# Fitting a nanobody to the strands of a viral capsid protein

How do you grip a surface that is only partly greasy? Our site, on a capsid protein from an uncultured virus, is mostly β-strand. Valine, leucine and tyrosine lie among threonines, glycines and arginines, with polar loops alongside. A binder has to cover the nonpolar patches without burying polar groups that then lack a partner.

The target, possibly one domain of the protein: MAFKRKSYRKKRVFKRRAIRRVYKRVMRPETKTIYNTGTTPCDTVGTISLLNGIQQGDTGDNREGRKITLKGIQLRGVDYATDTTGKDQMHRIMIVQQLRPNGTYPLINDILQATTISSLRNRYKLHDFKVLVDKTITLNASGESGSTRLIRIYKKLFLNQYFNSQNTGNVADIQTNALYLIAIGSNATGATAGAFGYTVQLSFVDN

The starting nanobody: DVQLQASGGGSVQAGGSLRLSCVASQNVSNFLGMGWYRQVPGSQRERVALIVNEYTVYAGSVEGRFTISRDNAKNSIYLQMNNLKPEDSAVYYCRAVLDGYYWGQGTQVTVSS

This is the structural model for those sequences.
Amino acid sequence: MAFKRKSYRKKRVFKRRAIRRVYKRVMRPETKTIYNTGTTPCDTVGTISLLNGIQQGDTGDNREGRKITLKGIQLRGVDYATDTTGKDQMHRIMIVQQLRPNGTYPLINDILQATTISSLRNRYKLHDFKVLVDKTITLNASGESGSTRLIRIYKKLFLNQYFNSQNTGNVADIQTNALYLIAIGSNATGATAGAFGYTVQLSFVDN
Amino acid sequence: DVQLQASGGGSVQAGGSLRLSCVASQNVSNFLGMGWYRQVPGSQRERVALIVNEYTVYAGSVEGRFTISRDNAKNSIYLQMNNLKPEDSAVYYCRAVLDGYYWGQGTQVTVSS
């Protein structure tokens, strides 16, 4: 019994060193960076787009498990009028966090009182949503720079995002901390409205 | 730094066609947007066409006659101009959007009656 215990202790020490190296590597993965593109209209109807629908898989563009830590989001793009014939307009571009998604997209009226440039928050759901970014852009109808604006948004994050067993790449996968892009414009849908074309960069740590 | 080389301008009769080309010094798929502008003497440059991601938009005066397109393999964008009118005469410029705004040199388009 003593000889087996001595040998077991030596093997146990060796296993602990190997476990510590493997555990250390697994617990401290390097930050992954992924990119996605999108285009959304900016009109009085309003749109919601998911920013952090990350699929599980074995590529550099995937999460490995069901938990990640979001480290940051960068949004870069071109906000533009679709028709330059004499109508000024305003666009509202927001990034909104839903703390506990329920498997479907929220409505804009869950977040704002109305789908307008000037609307305040829906007071009945203040605790369900956090507004991370809220930008208003004015586009002038004429001139080379008035109808097109370069937009840059960066937000440092430290958000734990949990996923269920689904792998759709959409809001249905997400248990916590969905991030949405909301786009609203002052002009009705059609030729006089605008749009926002963007690239989103997500930085996260895998488990 | 981004360099843009525009070409394909020239003189045509009304009703004719021209194709403008713009070659970029880096991969055009990395740009946030690319477009064509034109300028007549005494006026500001005006946007003629814009491509952002996969979406295209046109000035009303050229819609249905002009087509912007992109060829990622050739690092190029194009402006196909059909049914040209004398009022389309201008210096045409390509522009790219990345970390800022980058302009090509102008190419003259002249449309005779």

All the structures and binding effects here are computed, with no measurement behind them. Numbering runs sequentially along each chain, without an antibody scheme.

At the start, the nanobody's CDR2 loop lies across target T39, V78 and Y80, while CDR1 reaches R76 and CDR3 reaches L150. Its framework meets the target loop carrying E144 and S147. Each variant is built on the incumbent, the best design so far, and replaces it only if predicted to bind better. Mutations always belong to the nanobody.

## Around target Y80 and V78

We begin with L50→F, at a CDR2 leucine that rests against target Y80. Predicted affinity falls sharply, and no reliable bound structure emerges. Pairing two aromatic rings sounds attractive, but the rigid phenylalanine probably fits this space less well than leucine.

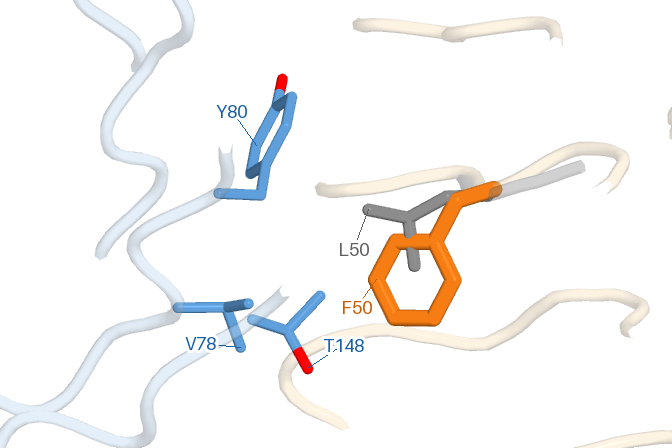
L50→F beside target V78, Y80 and T148, with the old side chain gray, the new one orange and target residues blue. Dashes in these pictures mark polar contacts in a single prediction; the description keeps to bonds found in a majority of the models.

Now take G33→A/Y55→L/V57→P. In CDR1, G33 only grazes target V78; in CDR2, Y55 lies on target T39, and V57 on Y80 and T82. Predicted binding is essentially unchanged, so the starting design stays. A33 now leans on V78, L55 spans T39 and Y80, and P57 keeps only Y80. The hydrogen bond to T39 passes from nanobody N53 to E54. Gains and losses may simply cancel.

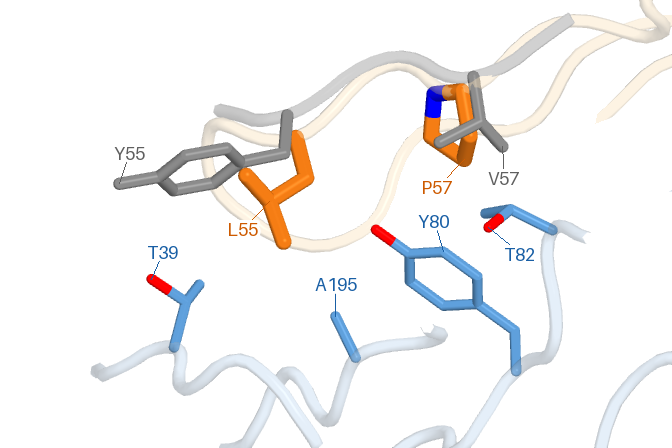
Y55→L/V57→P, with target T39, Y80, T82 and A195.

Y55→L/V57→P/V97→I pairs the same CDR2 mutations with one in CDR3, where V97 touches target V78 and L150. This is a better predicted binder and becomes the incumbent. CDR2 rearranges much as before, and I97 sits against V78. Comparison with the previous variant hints that isoleucine's extra carbon suits this nonpolar patch, but position 33 differs too, and the contacts show no clear gain.

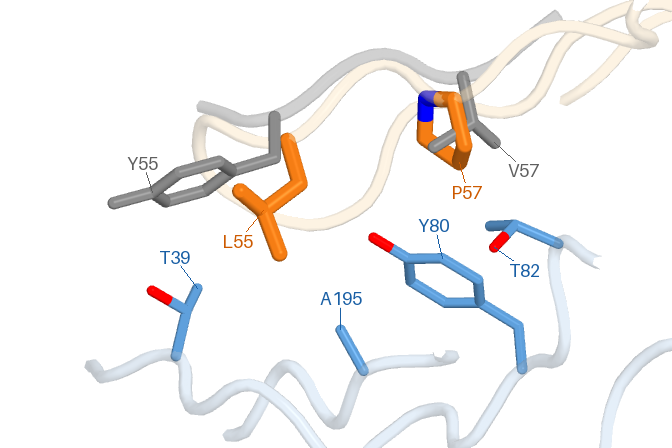
Y55→L/V57→P, shown against target T39, Y80, T82 and A195.

What about G33→H, at the glycine that skims target V78? Predicted binding is far weaker, and the complex cannot be modelled with confidence. Alanine was accommodated here, so the likely trouble is a bulky, polar ring in a narrow, nonpolar gap.

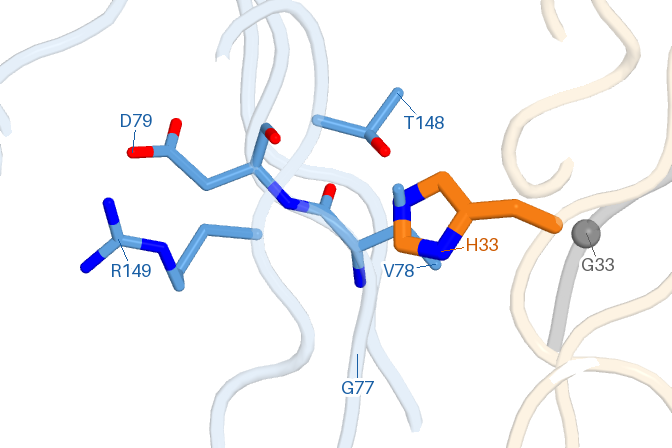
G33→H laid onto the earlier design's pose, near target G77, V78, D79, T148 and R149.

## CDR2 and the strands at T39 and G197

In N53→Y/E54→P/Y101→W, all three original residues make hydrogen bonds: N53 to the backbone of target G38 and Y198, E54 to T39, and CDR3's Y101 to the backbone of L150. Predicted affinity drops steeply, leaving no trustworthy pose. Proline cannot replace glutamate's side-chain bond and restricts the loop, while the larger rings may crowd the strands. We cannot separate these effects.

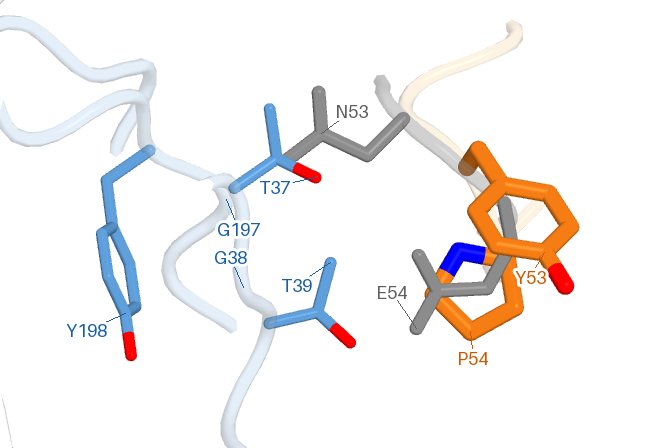
N53→Y/E54→P among target T37, G38, T39, G197 and Y198.

L50→V/V52→W shrinks the leucine on target Y80 and enlarges the valine that sits among V78, Y80 and G197. The result is a much poorer predicted binder, with no dependable placement. Because G197 has no side chain, V52 can approach the strand closely, and an indole there might prop the surfaces apart. The shorter residue at 50 may also contribute.

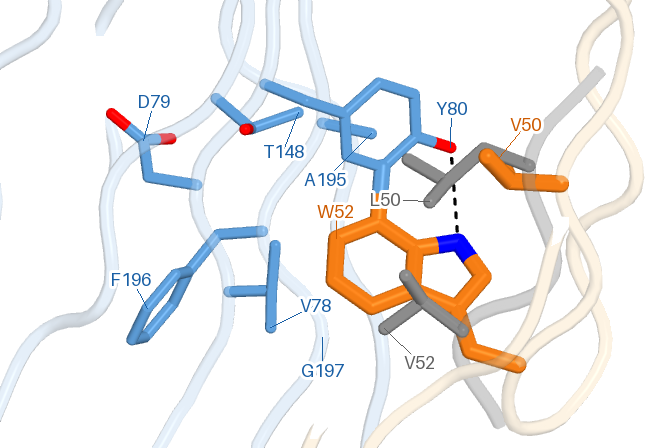
L50→V/V52→W, with target V78, Y80, T148 and G197 among the residues drawn.

Next comes N53→Q/P57→Y, changing the asparagine bonded to the target backbone and the proline on target Y80. Predicted binding weakens greatly, and the pose is uncertain. Glutamine keeps the amide but may carry it past its partners, while tyrosine adds bulk and removes proline's constraint. Either could be responsible.

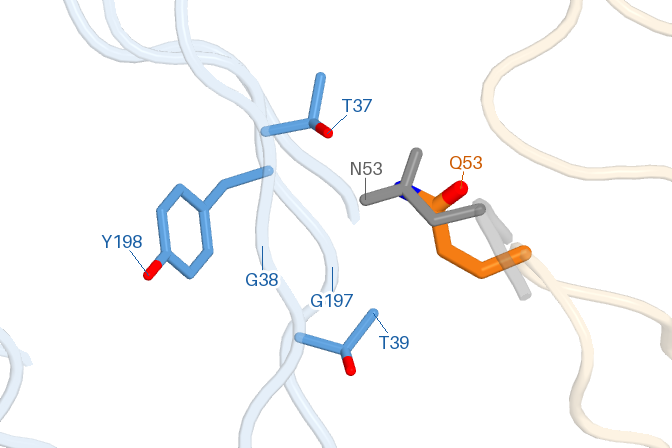
N53→Q near target T37, G38, T39, G197 and Y198.

With L50→G/V52→A, we trim both the leucine on target Y80 and the valine on V78, Y80 and G197. Predicted affinity falls a long way, again without a convincing complex. Removing this much carbon presumably leaves a hollow over the target's hydrophobic patch.

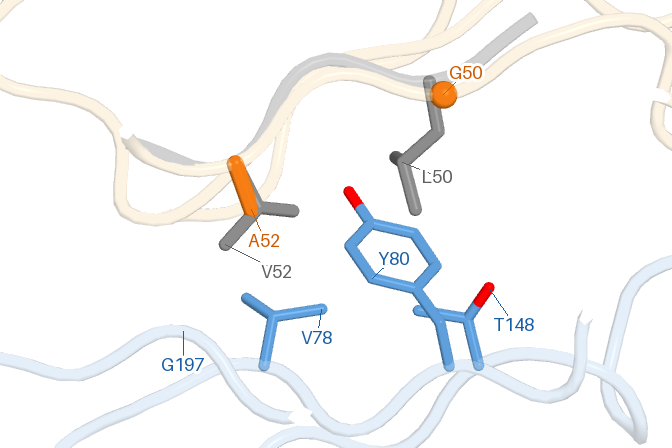
L50→G/V52→A facing target V78, Y80, T148 and G197.

L55→Q replaces the leucine spanning target T39 and Y80. Predicted affinity rises, and this variant is our new incumbent. Q55 touches only T39, and nanobody E54 loses its hold on that threonine. Farther off, framework R47 gains hydrogen bonds to target S147 and the T82 backbone, and settles against T84. The benefit may come from a small shift of the whole nanobody, since the glutamine makes no new contact itself.

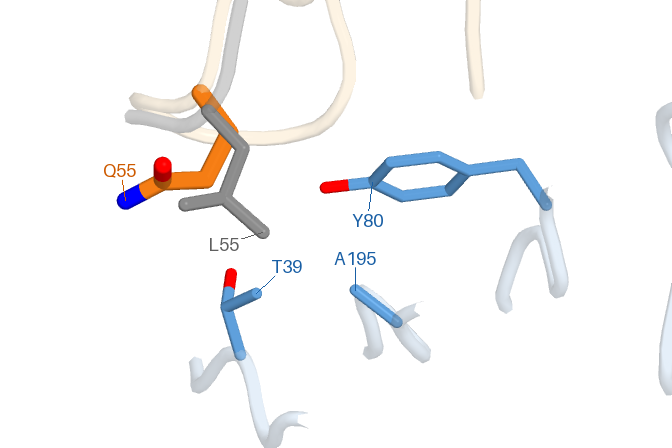
L55→Q with target T39, Y80 and A195.

## The patch from V78 to L150

G33→R/L98→F enlarges two residues that scarcely reach the target, G33 near V78 and CDR3's L98 near L150. The variant is a far poorer predicted binder, with no credible pose. Arginine probably meets the same shortage of room as histidine, and brings a charge besides. Phenylalanine's share is unknown.

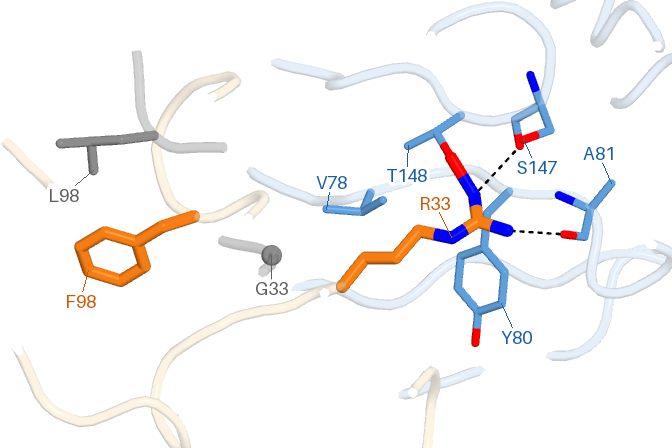
G33→R/L98→F, with target V78, Y80, A81, S147 and T148.

We return to L50→F, now on the current incumbent, where the leucine still lies on target Y80. Predicted binding is again much weaker, but this time we have a structure to inspect. F50 contacts T148 instead of Y80. In the framework, R45 loses its backbone pairing with target E144, and R47 lets go of T82 and T84. New contacts from nanobody Y37 to S147 and Y101 to L150 do not compensate. The ring seems to unsettle the surrounding fit.

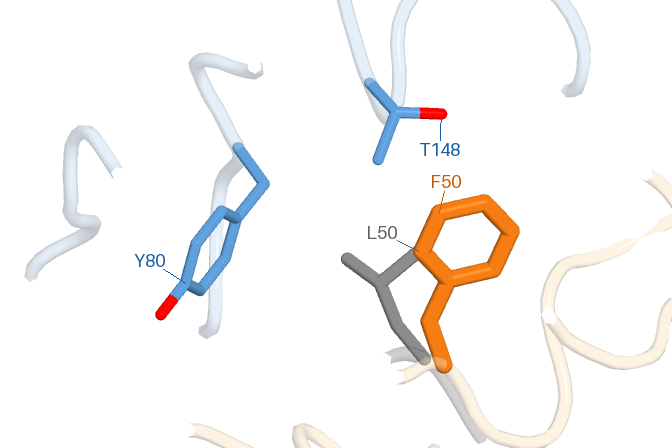
L50→F beside target Y80 and T148.

V52→M changes only the valine nestled against target V78, Y80 and G197. Predicted affinity plunges, and no pose holds up. Methionine is hydrophobic too, so shape is the likely issue: a long, flexible chain replaces a compact, branched one. That reading also fits the variants carrying tryptophan and alanine here.

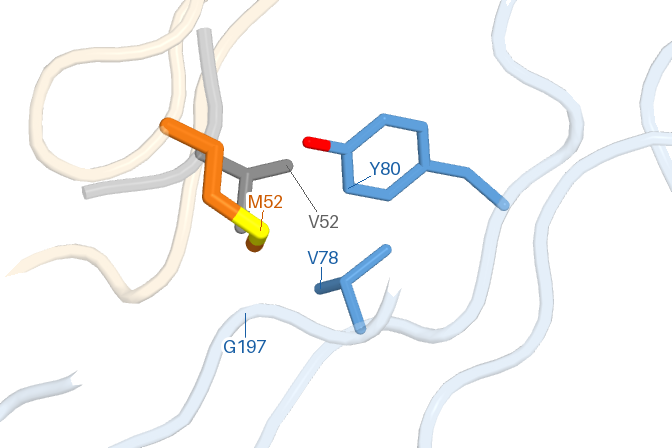
V52→M among target V78, Y80 and G197.

Consider L50→F/I97→T/D99→F/Y101→F. In the incumbent, L50 contacts target Y80, I97 covers V78 and L150, D99 brushes L150 and R152, and Y101 bonds to the L150 backbone. Predicted binding is far weaker, with no reliable structure. F50 does comparable damage alone, so we learn little about the three CDR3 mutations.

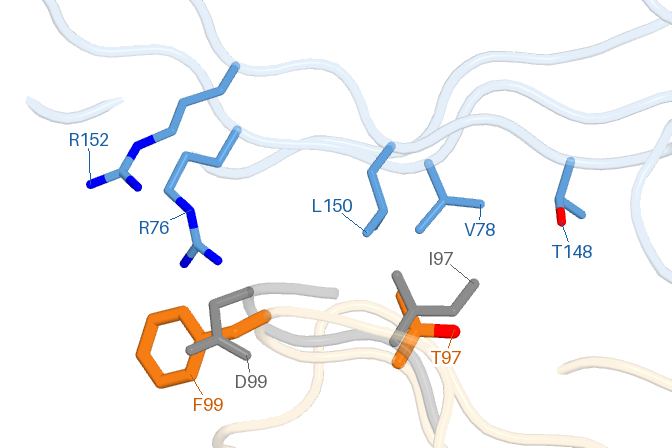
I97→T/D99→F near target R76, V78, T148, L150 and R152.

G33→S/L50→K/I97→T puts polar groups at the glycine near target V78, the leucine on Y80 and the isoleucine on V78 and L150. Predicted affinity falls heavily, and the binding mode is unresolved. Burying hydroxyls and a charge against nonpolar side chains would cost hydration with little in return, although no single mutation can be blamed.

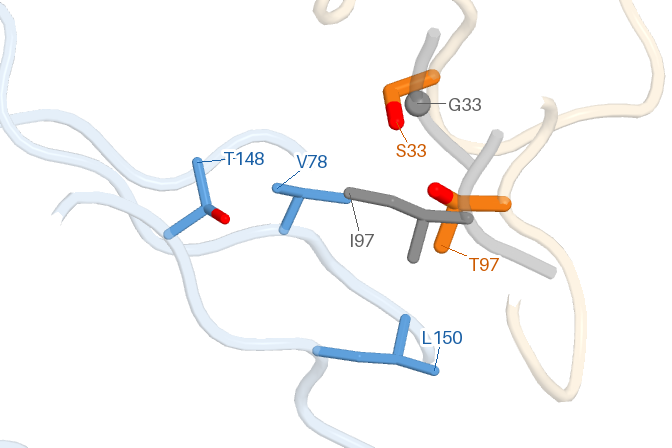
G33→S/I97→T facing target V78, T148 and L150.

## The CDR2 loop and its surroundings

Now G33→A/N53→L/Q55→L/R95→K. Here G33 grazes target V78, N53 bonds to the backbone of G38 and Y198, Q55 lies on T39, and R95, at the base of CDR3, bonds to T148. Predicted binding is stronger, and all four mutations enter the incumbent.

A33 meets V78, L53 spreads over target T37, T39 and G197, and L55 regains Y80. K95 has no lasting contact, but framework R47 now bonds to T148 while releasing the T82 backbone, and Q44 bonds to the E144 backbone. Threonines carry methyl groups, so nonpolar packing plausibly replaces the asparagine's hydrogen bonds. No one mutation gets the credit, especially as glutamine beat leucine at 55 when compared directly.

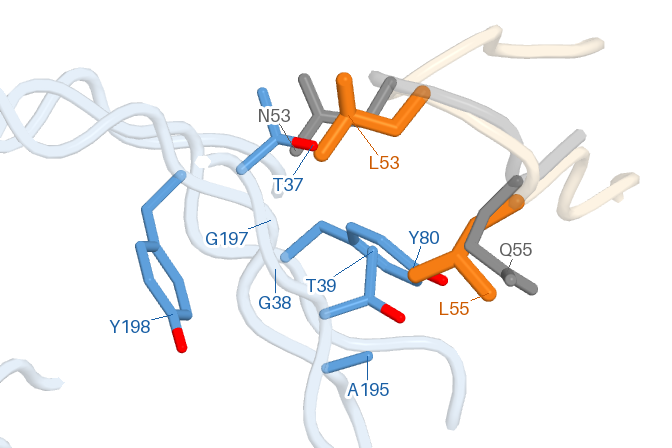
N53→L/Q55→L with target T37, G38, T39, Y80, G197 and Y198.

L50→M/L55→Y/L98→F alters the leucines on target Y80 and T148, on T39 and Y80, and just within reach of R76 and L150, respectively. We get a much poorer predicted binder that cannot be confidently placed. Tyrosine was accommodated at 55 in the starting design, so suspicion leans toward the other two, although its neighbours have since changed.

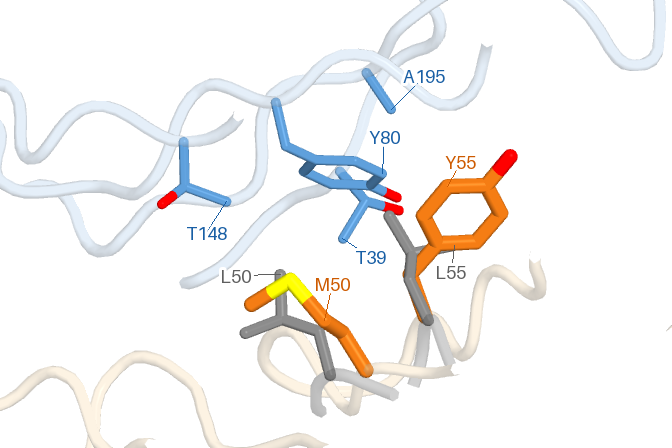
L50→M/L55→Y near target T39, Y80, T148 and A195.

## The flanks in CDR1 and CDR3

V28→I/N30→R changes two CDR1 residues with no persistent target contact. Predicted affinity rises, and the pair is carried forward. Neither new side chain holds on to the target either, so contacts do not explain the gain. An effect on the loop's shape is possible, but that is conjecture.

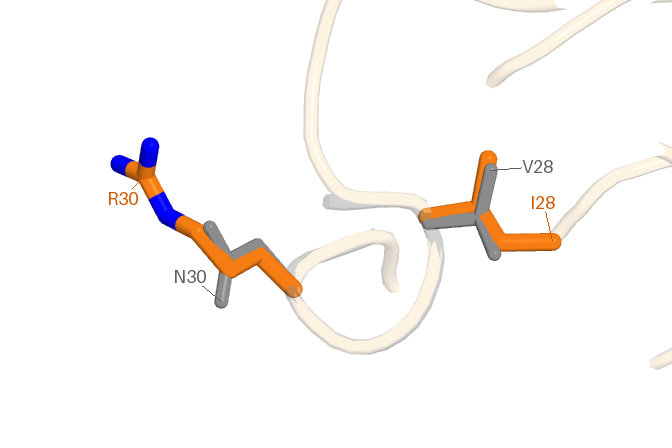
V28→I/N30→R, with no target residue near enough to be drawn.

In L55→G/L98→F, we replace the leucine bridging target T39 and Y80 and the one skimming L150. Predicted binding becomes far weaker. G55 hardly reaches Y80, and F98 bonds to target R76 through its backbone. Nanobody L50 also loses Y80, and Y37 loses its bond to T148, despite new contacts at target G77 and E144. Uncovering Y80 is a plausible cause, but every variant containing F98 has fared badly, so the blame remains open.

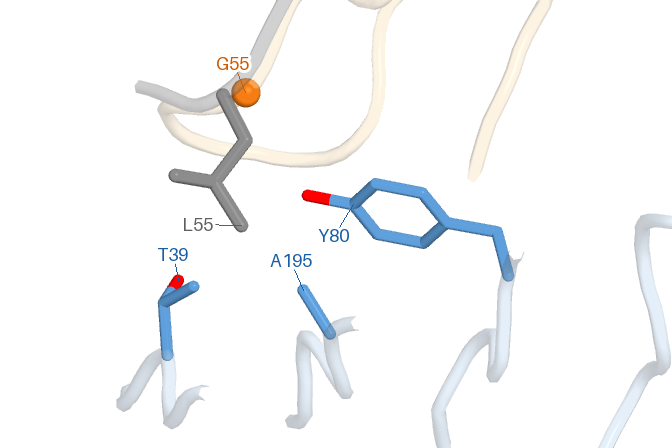
L55→G beside target T39, Y80 and A195.

## The whole interface

The best design carries V28→I/N30→R/G33→A/N53→L/Y55→L/V57→P/R95→K/V97→I. Its predicted binding is far stronger than that of the start, and its interface is modelled with confidence.

Its sequence: DVQLQASGGGSVQAGGSLRLSCVASQNISRFLAMGWYRQVPGSQRERVALIVLELTPYAGSVEGRFTISRDNAKNSIYLQMNNLKPEDSAVYYCKAILDGYYWGQGTQVTVSS

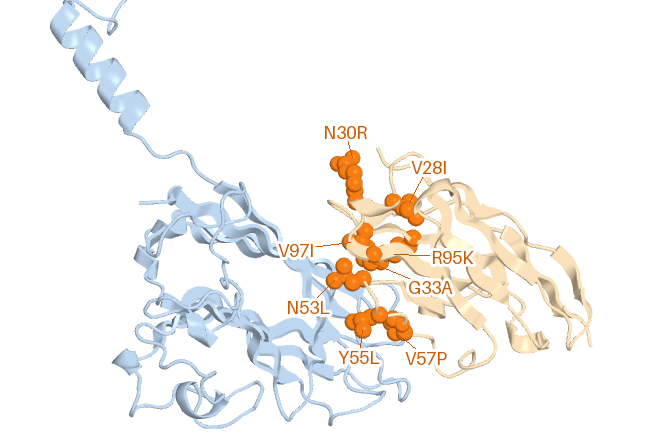
The whole final complex, target pale blue and nanobody pale orange, with side chains that differ from the start as orange spheres.

So what does this target want? The predictions favor closely fitted aliphatic side chains over target V78, Y80 and L150. The clearest cases are nanobody L50 and V52, where even single hydrophobic replacements sharply lower predicted affinity. Position 33 seems to need something as small as glycine or alanine, and I97 suits the patch between V78 and L150.

Toward target T39, the favored combination has leucines at 53 and 55, with proline at 57 against Y80, though glutamine also serves at 55. K95, I28 and R30 belong to the best design without a demonstrated individual role.

Around this core, the models keep polar partners: nanobody E54 for target T39, Q44 and R45 for E144, Y37 and R47 for T148, D99 for R152, and Y101 for the L150 backbone. R45 forms a salt bridge, and R47 also bonds to the backbone of A81 and S147. Most of these positions are never varied alone, so their importance is inferred from the structure.

The predictions argue against rings or long side chains at 33, 50 and 52, against hollowing out the core, and, less firmly, against polar groups within it or phenylalanine at 98.